# Edits to a minibinder against Hymenobacter arsenate reductase

The target was arsenate reductase from Hymenobacter.

Target sequence: MKAEMKILVLCTGNSCRSQMLHGYLQQLIPAAQVYSAGVETHGLNPRAVQVMAEDGVDISRHTSNLATEYAAVPFDYVLTVCDHARETCPVLPGAATARRLHHSFPDPAQATGSEADILEAFRATRNQIRAYATDFSRTYRPQPGHTAA

Starting binder sequence: MKEKDLNLTEEEREKIAEEYMEEMKKYLREVLKEEGLEEREDIVEEIMEAMGKEMYKKMKRILKKKGLKELKKFYEFQKLLYREVLKKKLKQ

This is the structural model for those sequences.
Amino acid sequence: MKAEMKILVLCTGNSCRSQMLHGYLQQLIPAAQVYSAGVETHGLNPRAVQVMAEDGVDISRHTSNLATEYAAVPFDYVLTVCDHARETCPVLPGAATARRLHHSFPDPAQATGSEADILEAFRATRNQIRAYATDFSRTYRPQPGHTAA
Amino acid sequence: MKEKDLNLTEEEREKIAEEYMEEMKKYLREVLKEEGLEEREDIVEEIMEAMGKEMYKKMKRILKKKGLKELKKFYEFQKLLYREVLKKKLKQ
Repeated sequence: MKAEMKILVLCTGNSCRSQMLHGYLQQLIPAAQVYSAGVETHGLNPRAVQVMAEDGVDISRHTSNLATEYAAVPFDYVLTVCDHARETCPVLPGAATARRLHHSFPDPAQATGSEADILEAFRATRNQIRAYATDFSRTYRPQPGHTAA
Repeated sequence: MKEKDLNLTEEEREKIAEEYMEEMKKYLREVLKEEGLEEREDIVEEIMEAMGKEMYKKMKRILKKKGLKELKKFYEFQKLLYREVLKKKLKQ
């Protein structure tokens, strides 16, 4: 089986948006190997874990990783999730032939207000990420006929 | 200083990016020398062939859009990546 697709999701700190996209892509494309990383490690954000669990996706065992850990992985796709990451993301040797895609999502970590206000910002970003991941899985999955599109 | 960065011509950005690419080659040779393997220029060439065009383009774009400070940050992270790639190739 040569259909093991490798996907890297990049953001600056690998704590919120890239972790959410990582979770949805791994769920939607079980045969893929999905990775996420940053140029810094800010730790897995507990609010990201919470809102993903509300939608049935468990990312509680994810870690926040530096892109250097995956330097030689032969990625098929590299996805950037914020404008800063797109502009300044590292050039990975394993990703020389990868398709590069970008979609900027709102940064929920910038939200202020009550805990409820902040969680709603996380949910709003999560929903945008879910929609993107769903569209990605339909477009780039090698076997689209297996999904309930 | 930032004003100077924003006023660079495309030719000036190309020259700066070329200088950083030469600095990266020098850096990789220094890493090889630290490992006692300065004769392995083939590894430097392989890395630069695989990644060099993309790194060059990215550096010009960063310089144009973000300025020299951000280019330097990008370059320092790239050095970490290239060092890791070199170490893995040496184990092959």

However plausible they seem, all structures and binding effects described here were computed, and none was measured.

1. The first mutant had phenylalanine in place of both Met51 and Tyr82 of the binder. Met51, in helix 2, had rested against the target's Val91 and Pro93, while Tyr82, in helix 3, had made no lasting contact. The mutant ranked far higher than the starting design and became the incumbent. Phe51 kept the methionine's partners, and Phe82 reached target Pro93. Binder Glu54 and Lys66 formed salt bridges to target Arg100 and Glu87, respectively, while binder Arg61 left both Glu87 and the target's like-charged Arg86. A ring without a hydroxyl may have suited the nonpolar proline, though this pair could not show which edit helped.

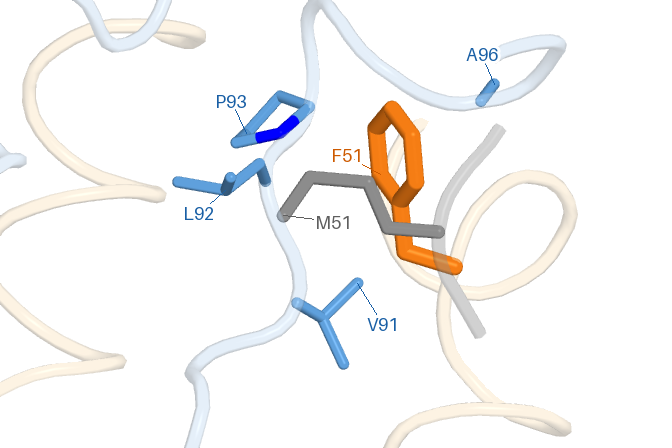
Phenylalanine (orange) in place of binder Met51 (gray), with target Val91, Leu92, Pro93 and Ala96 in blue. These views use one predicted model apiece and draw its polar contacts as dashes; the text goes by what most predictions agree on, which may be fewer bonds.

2. Alanine was put in place of the binder's Tyr56, a helix 2 residue with no regular partner on the target. The ranking was essentially unchanged, and the incumbent stayed. Alanine made no steady contact either, so the large ring was apparently dispensable for the modelled interface.

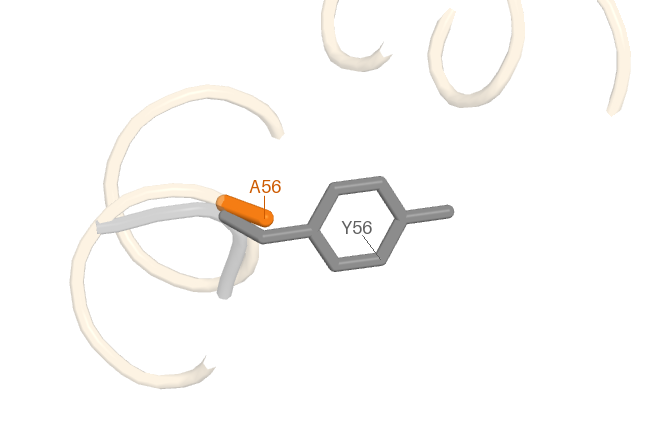
Alanine in place of binder Tyr56, with no target residue near enough to show.

3. This mutant carried proline in place of Glu70, which had only grazed the target's His84 and Thr88 from binder helix 3. It was a far poorer predicted binder and was discarded. It could not be placed on the target with confidence. Proline lacks the backbone NH needed for helical hydrogen bonding and restricts the chain's shape, so a local distortion seemed a likelier cause than the loss of such faint contacts.

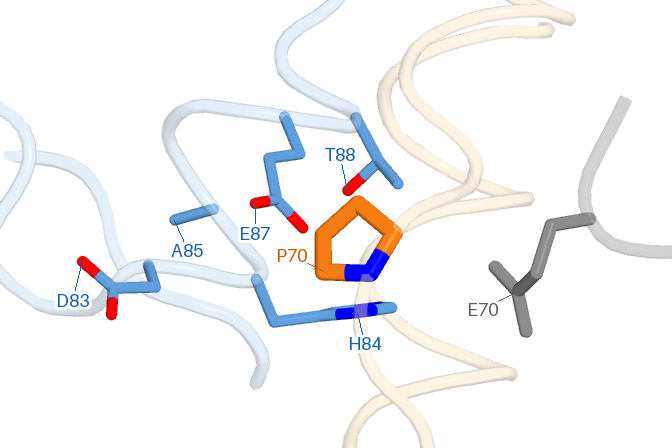
Proline in place of binder Glu70, overlaid on the earlier design's pose, with target Asp83, His84, Ala85, Glu87 and Thr88.

4. Two edits to helix 3 came together: aspartate in place of Phe77 and isoleucine in place of Phe82. Phe77 had covered the target's Val39, Ala67, Thr68 and Pro90, and Phe82 had leaned on target Pro93. By the score, the mutant was far inferior to the incumbent. No reliable binding arrangement emerged. Exchanging a broad ring for a short, charged side chain over a largely nonpolar patch was probably costly, but the isoleucine may have contributed too.

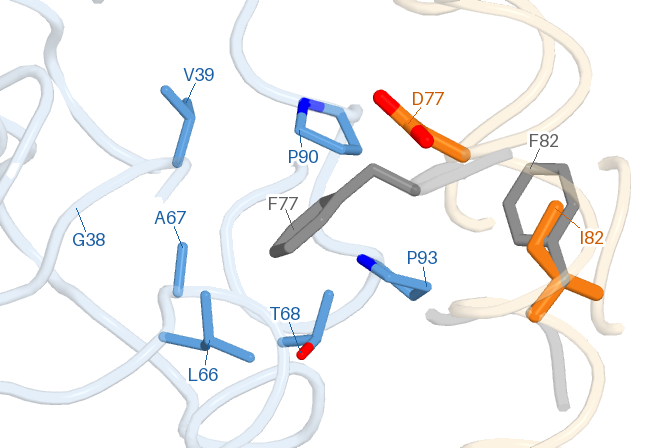
Aspartate in place of binder Phe77 and isoleucine in place of Phe82, with target Gly38, Val39, Leu66, Ala67, Thr68, Pro90 and Pro93.

5. Tryptophan went in place of the binder's Phe74, whose ring had lain against target Cys89 and Pro90 from helix 3. This mutant ranked better and took over as the incumbent. Trp74 pressed against target Thr88 and Pro90 and hydrogen-bonded to the backbone of Cys89. Helix 2 contacts also shifted: binder Met55 met target Val91, and the salt bridge to target Glu87 passed from binder Lys66 to Arg61. Tryptophan probably suited this spot because it offered both a wide face for the proline and a ring NH for the loop's backbone.

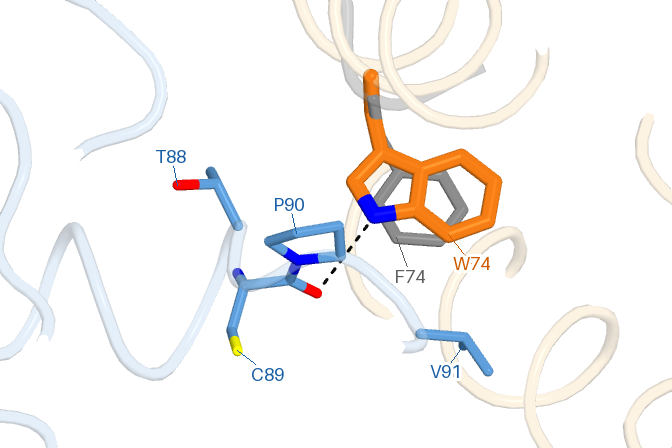
Tryptophan in place of binder Phe74, with target Thr88, Cys89, Pro90 and Val91.

6. The edit was valine in place of Phe82, the binder's helix 3 contact with target Pro93. The result was a poorer predicted binder, so phenylalanine was retained. Val82 had no persistent contact, and the binder also lost the links from its Glu54, Lys66 and Val85 to the target's Arg100, His84 and Ala71, respectively. Valine was probably too short to reach the proline, which suggested that Phe82 helped seat the binder.

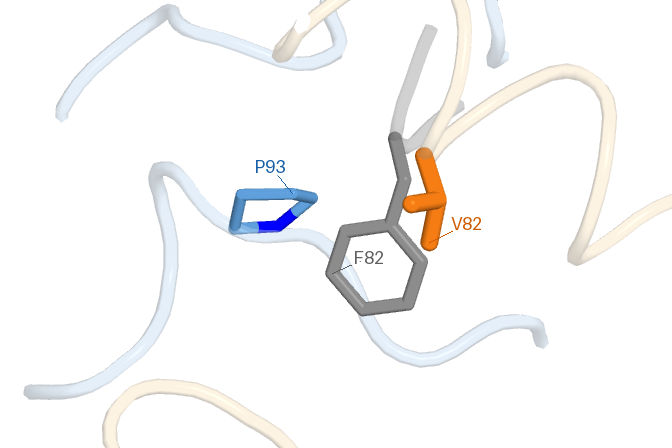
Valine in place of binder Phe82, with target Pro93.

7. Tyrosine was tried in place of Leu80, a binder helix 3 residue that had just brushed the target's Thr68. The mutant ranked lower than the incumbent and was dropped. Tyr80 actually made fuller contact with Thr68, and the other interactions held, so the contacts did not explain the decline.

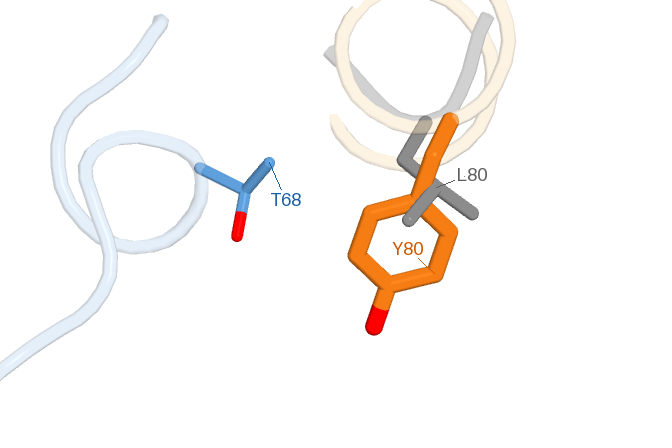
Tyrosine in place of binder Leu80, with target Thr68.

8. Binder helix 2 received threonine in place of Phe51 and asparagine in place of Arg61. Phe51 had touched the target's Val91 and Pro93, and Arg61 had formed a salt bridge with target Glu87. The mutant ranked about level with the incumbent, and neither edit was kept. Thr51 reached the same partners as the ring, whereas Asn61 had none that lasted. Target Glu87 lost its backbone hydrogen bond to binder Lys58 but gained a salt bridge to binder Lys66. Unless the edits offset each other, neither original side chain was essential.

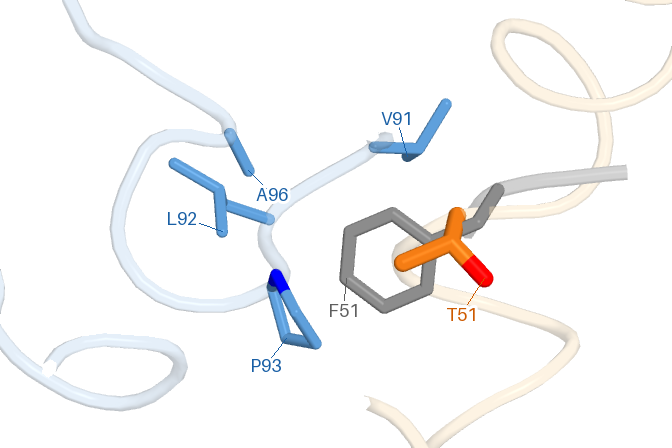
Threonine in place of binder Phe51, with target Val91, Leu92, Pro93 and Ala96.

9. This mutant combined arginine in place of Lys58 with aspartate in place of Leu81. From binder helix 2, Lys58 had hydrogen-bonded to the backbone of target Arg86 and Glu87; from helix 3, Leu81 had nestled among target Thr68, Ala71, Pro90 and Leu92. The combination ranked far worse and was set aside. Its position on the target was too uncertain to assign contacts. The cost of burying a carboxylate among mostly nonpolar groups was the likelier cause, although the arginine was never tested alone.

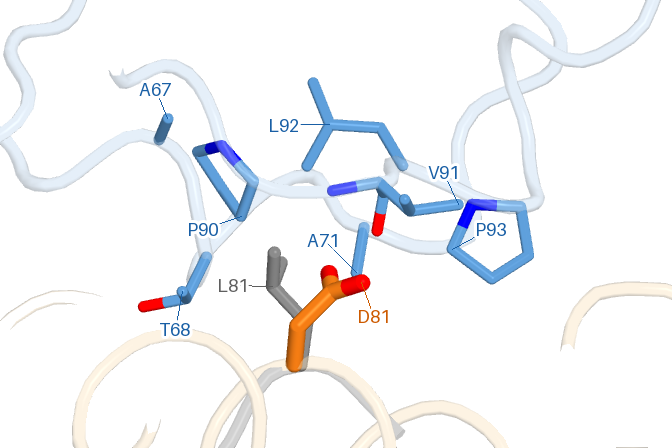
Aspartate in place of binder Leu81, with target Ala67, Thr68, Ala71, Pro90, Val91, Leu92 and Pro93.

10. Asparagine stood in place of the binder's Trp74, which had touched target Thr88 and Pro90 and bonded to the backbone of Cys89. The mutant was inferior by the score, and tryptophan stayed. Asn74 hydrogen-bonded to the backbone of target Thr88 but no longer covered Pro90. Binder Lys58 and Ile62 picked up contacts with target Cys89 and Thr88, while binder Met55 lost target Val91. A hydrogen bond alone seemed unable to replace the ring's packing.

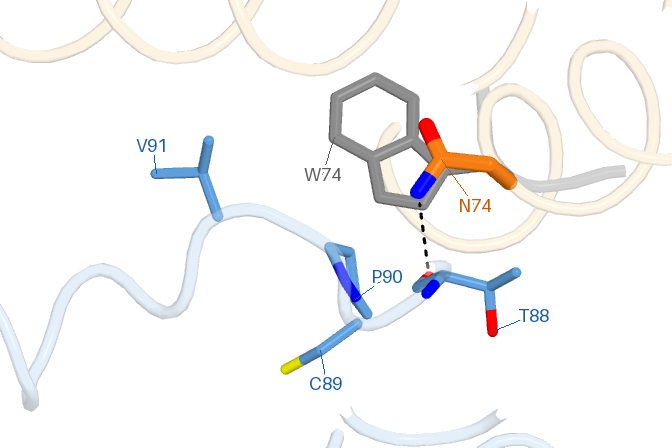
Asparagine in place of binder Trp74, with target Thr88, Cys89, Pro90 and Val91.

11. Asparagine in place of Arg61, the binder's salt-bridge partner for target Glu87, was then tried by itself. By the score it was roughly equal to the incumbent, which remained. Asn61 only skimmed Glu87, and again binder Lys66 took up the salt bridge while Lys58 lost its bond to that residue's backbone. The lysine may have compensated for the arginine. This also implied that threonine at binder position 51 had been close to neutral in mutant 8.

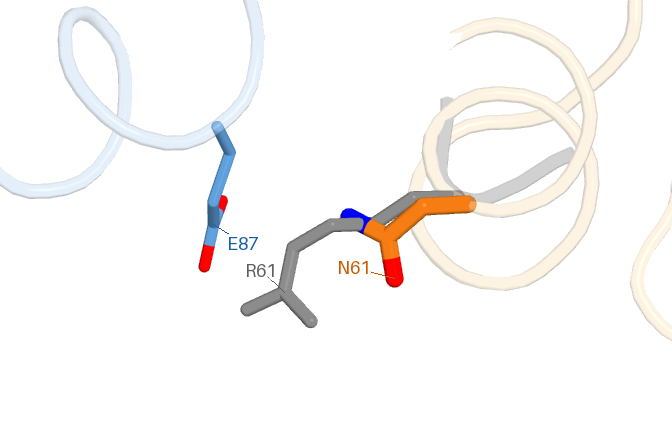
Asparagine in place of binder Arg61, with target Glu87.

12. Valine was put in place of the binder's Leu81, which had contacted target Thr68, Ala71, Pro90 and Leu92. A better predicted binder resulted, and it became the incumbent. Val81 gave up Ala71 but held the rest of that patch. A smaller nonpolar side chain may have fitted the space more comfortably, though no new contact accounted for the gain.

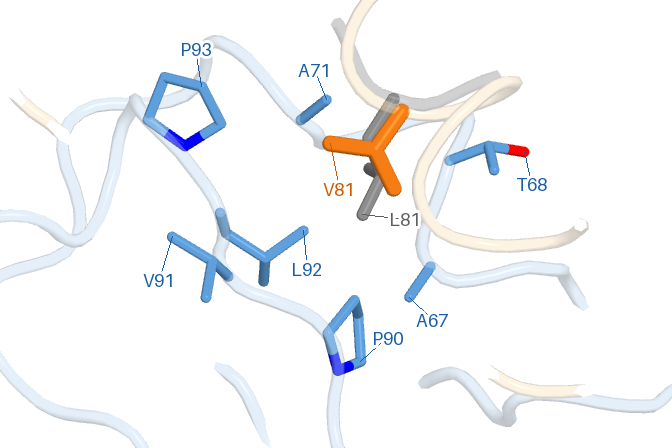
Valine in place of binder Leu81, with target Ala67, Thr68, Ala71, Pro90, Val91, Leu92 and Pro93.

13. The edits were leucine in place of Phe51 and phenylalanine in place of Glu54, both in binder helix 2. Phe51 had lain against target Val91 and Pro93; Glu54 had touched Val91 and paired with target Arg100. The mutant ranked far lower and was not adopted. Leu51 preserved the ring's contacts, but Phe54 lost both partners and merely grazed target Ala96, and binder Val81 slipped off target Thr68. Since position 51 had tolerated threonine, losing the glutamate's charge and packing was the more plausible explanation.

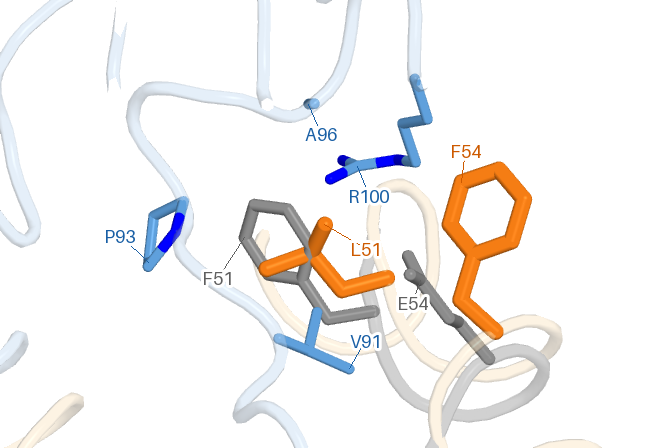
Leucine in place of binder Phe51 and phenylalanine in place of Glu54, with target Val91, Pro93, Ala96 and Arg100.

14. Aspartate in place of Glu54 was paired with tyrosine in place of Val81. The binder's glutamate had engaged target Val91 and Arg100, and its valine target Thr68, Pro90 and Leu92. This was a much poorer predicted binder than the incumbent, which stood. Asp54 still touched Val91 but made no salt bridge, while Tyr81 left Pro90 and spread over target Ala67, Thr68, Ala71, Leu92 and Pro93. Binder Lys66 lost target His84, and binder Phe77 lost target Leu66. The aspartate may have been too short, the tyrosine too bulky, or both.

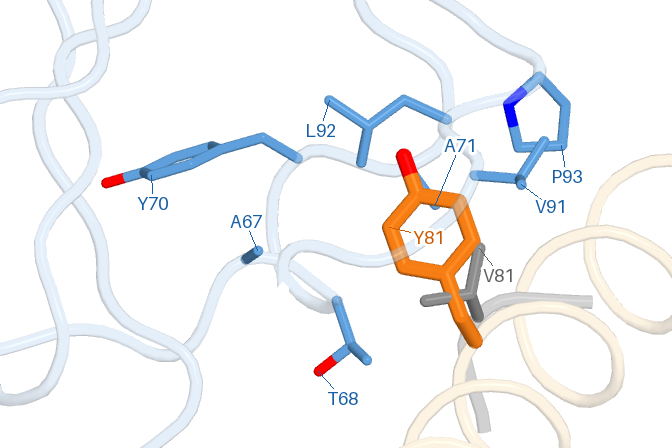
Tyrosine in place of binder Val81, with target Ala67, Thr68, Tyr70, Ala71, Val91, Leu92 and Pro93.

15. Threonine went in place of Glu84, which had rested on the target's Thr68 from binder helix 3. The mutant ranked about the same, and the edit was not carried forward. Thr84 scarcely reached Thr68, so this contact probably contributed little.

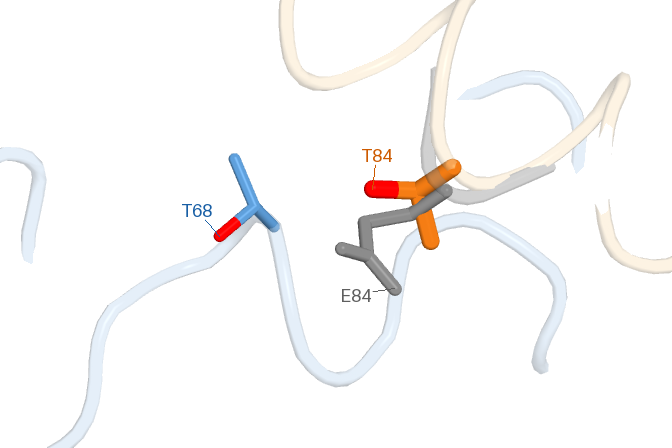
Threonine in place of binder Glu84, with target Thr68.

16. Valine was tried in place of Trp74, the binder's contact with target Thr88, Pro90 and the Cys89 backbone. The mutant proved far inferior by the score and was rejected. Val74 touched only Thr88, and binder Met55 again lost target Val91, although binder Lys58 and Gln78 gained contacts with target Cys89 and Pro90, respectively. Valine offered neither the broad ring of phenylalanine or tryptophan nor the hydrogen bond of asparagine, which may explain the size of the fall.

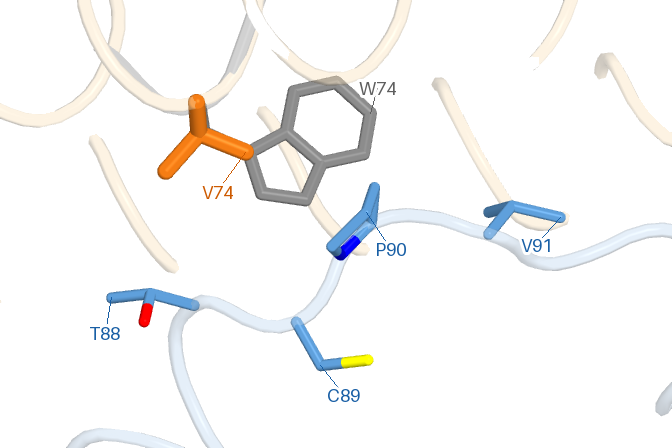
Valine in place of binder Trp74, with target Thr88, Cys89, Pro90 and Val91.

17. Binder helix 3 received methionine in place of Leu80 and lysine in place of Val81. Leu80 had made glancing contact with target Thr68, while Val81 had sat against Thr68, Pro90 and Leu92. The mutant ranked far worse, leaving the incumbent in place. No trustworthy complex was predicted. As with aspartate in mutant 9, a charge at position 81 probably suited the nonpolar patch badly, though a second edit clouded both cases.

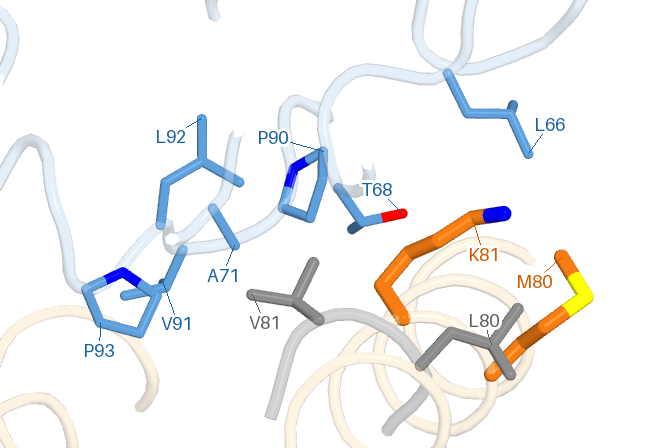
Lysine in place of binder Val81 and methionine in place of Leu80, with target Leu66, Thr68, Ala71, Pro90, Val91, Leu92 and Pro93.

The best design overall was mutant 12, with phenylalanine in place of Met51 and Tyr82, tryptophan in place of Phe74 and valine in place of Leu81. It ranked far higher than the starting design, and its interface was predicted with confidence.

Final binder sequence: MKEKDLNLTEEEREKIAEEYMEEMKKYLREVLKEEGLEEREDIVEEIMEAFGKEMYKKMKRILKKKGLKELKKWYEFQKLVFREVLKKKLKQ

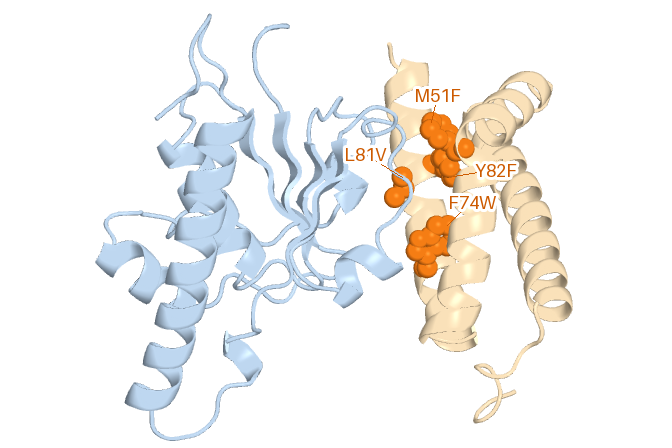
The final complex, with the target in pale blue, the binder in pale orange and the side chains changed from the start as orange spheres.

The predictions favored a binder that covered the target's Cys89 to Pro93 loop, and the neighboring surface around Thr68, with a largely nonpolar face of helix 3. Single edits gave the firmest guidance: tryptophan at binder position 74 for packing and a backbone hydrogen bond, compact valine at 81, and phenylalanine at 82 to reach target Pro93. Paired edits suggested keeping the broad ring of binder Phe77, and the long acidic side chain of Glu54 opposite target Arg100. Binder Lys58 and Gln78 supplied further modelled hydrogen bonds to the target's backbone, though neither was tested alone. Binder positions 51, 56, 61 and 84 tolerated the smaller residues tried in the neutral mutants. The predictions argued against small side chains at 74 or 82, proline at 70 and tyrosine at 80, and, less certainly, against a charge at 77 or 81 and a bulky ring at 81.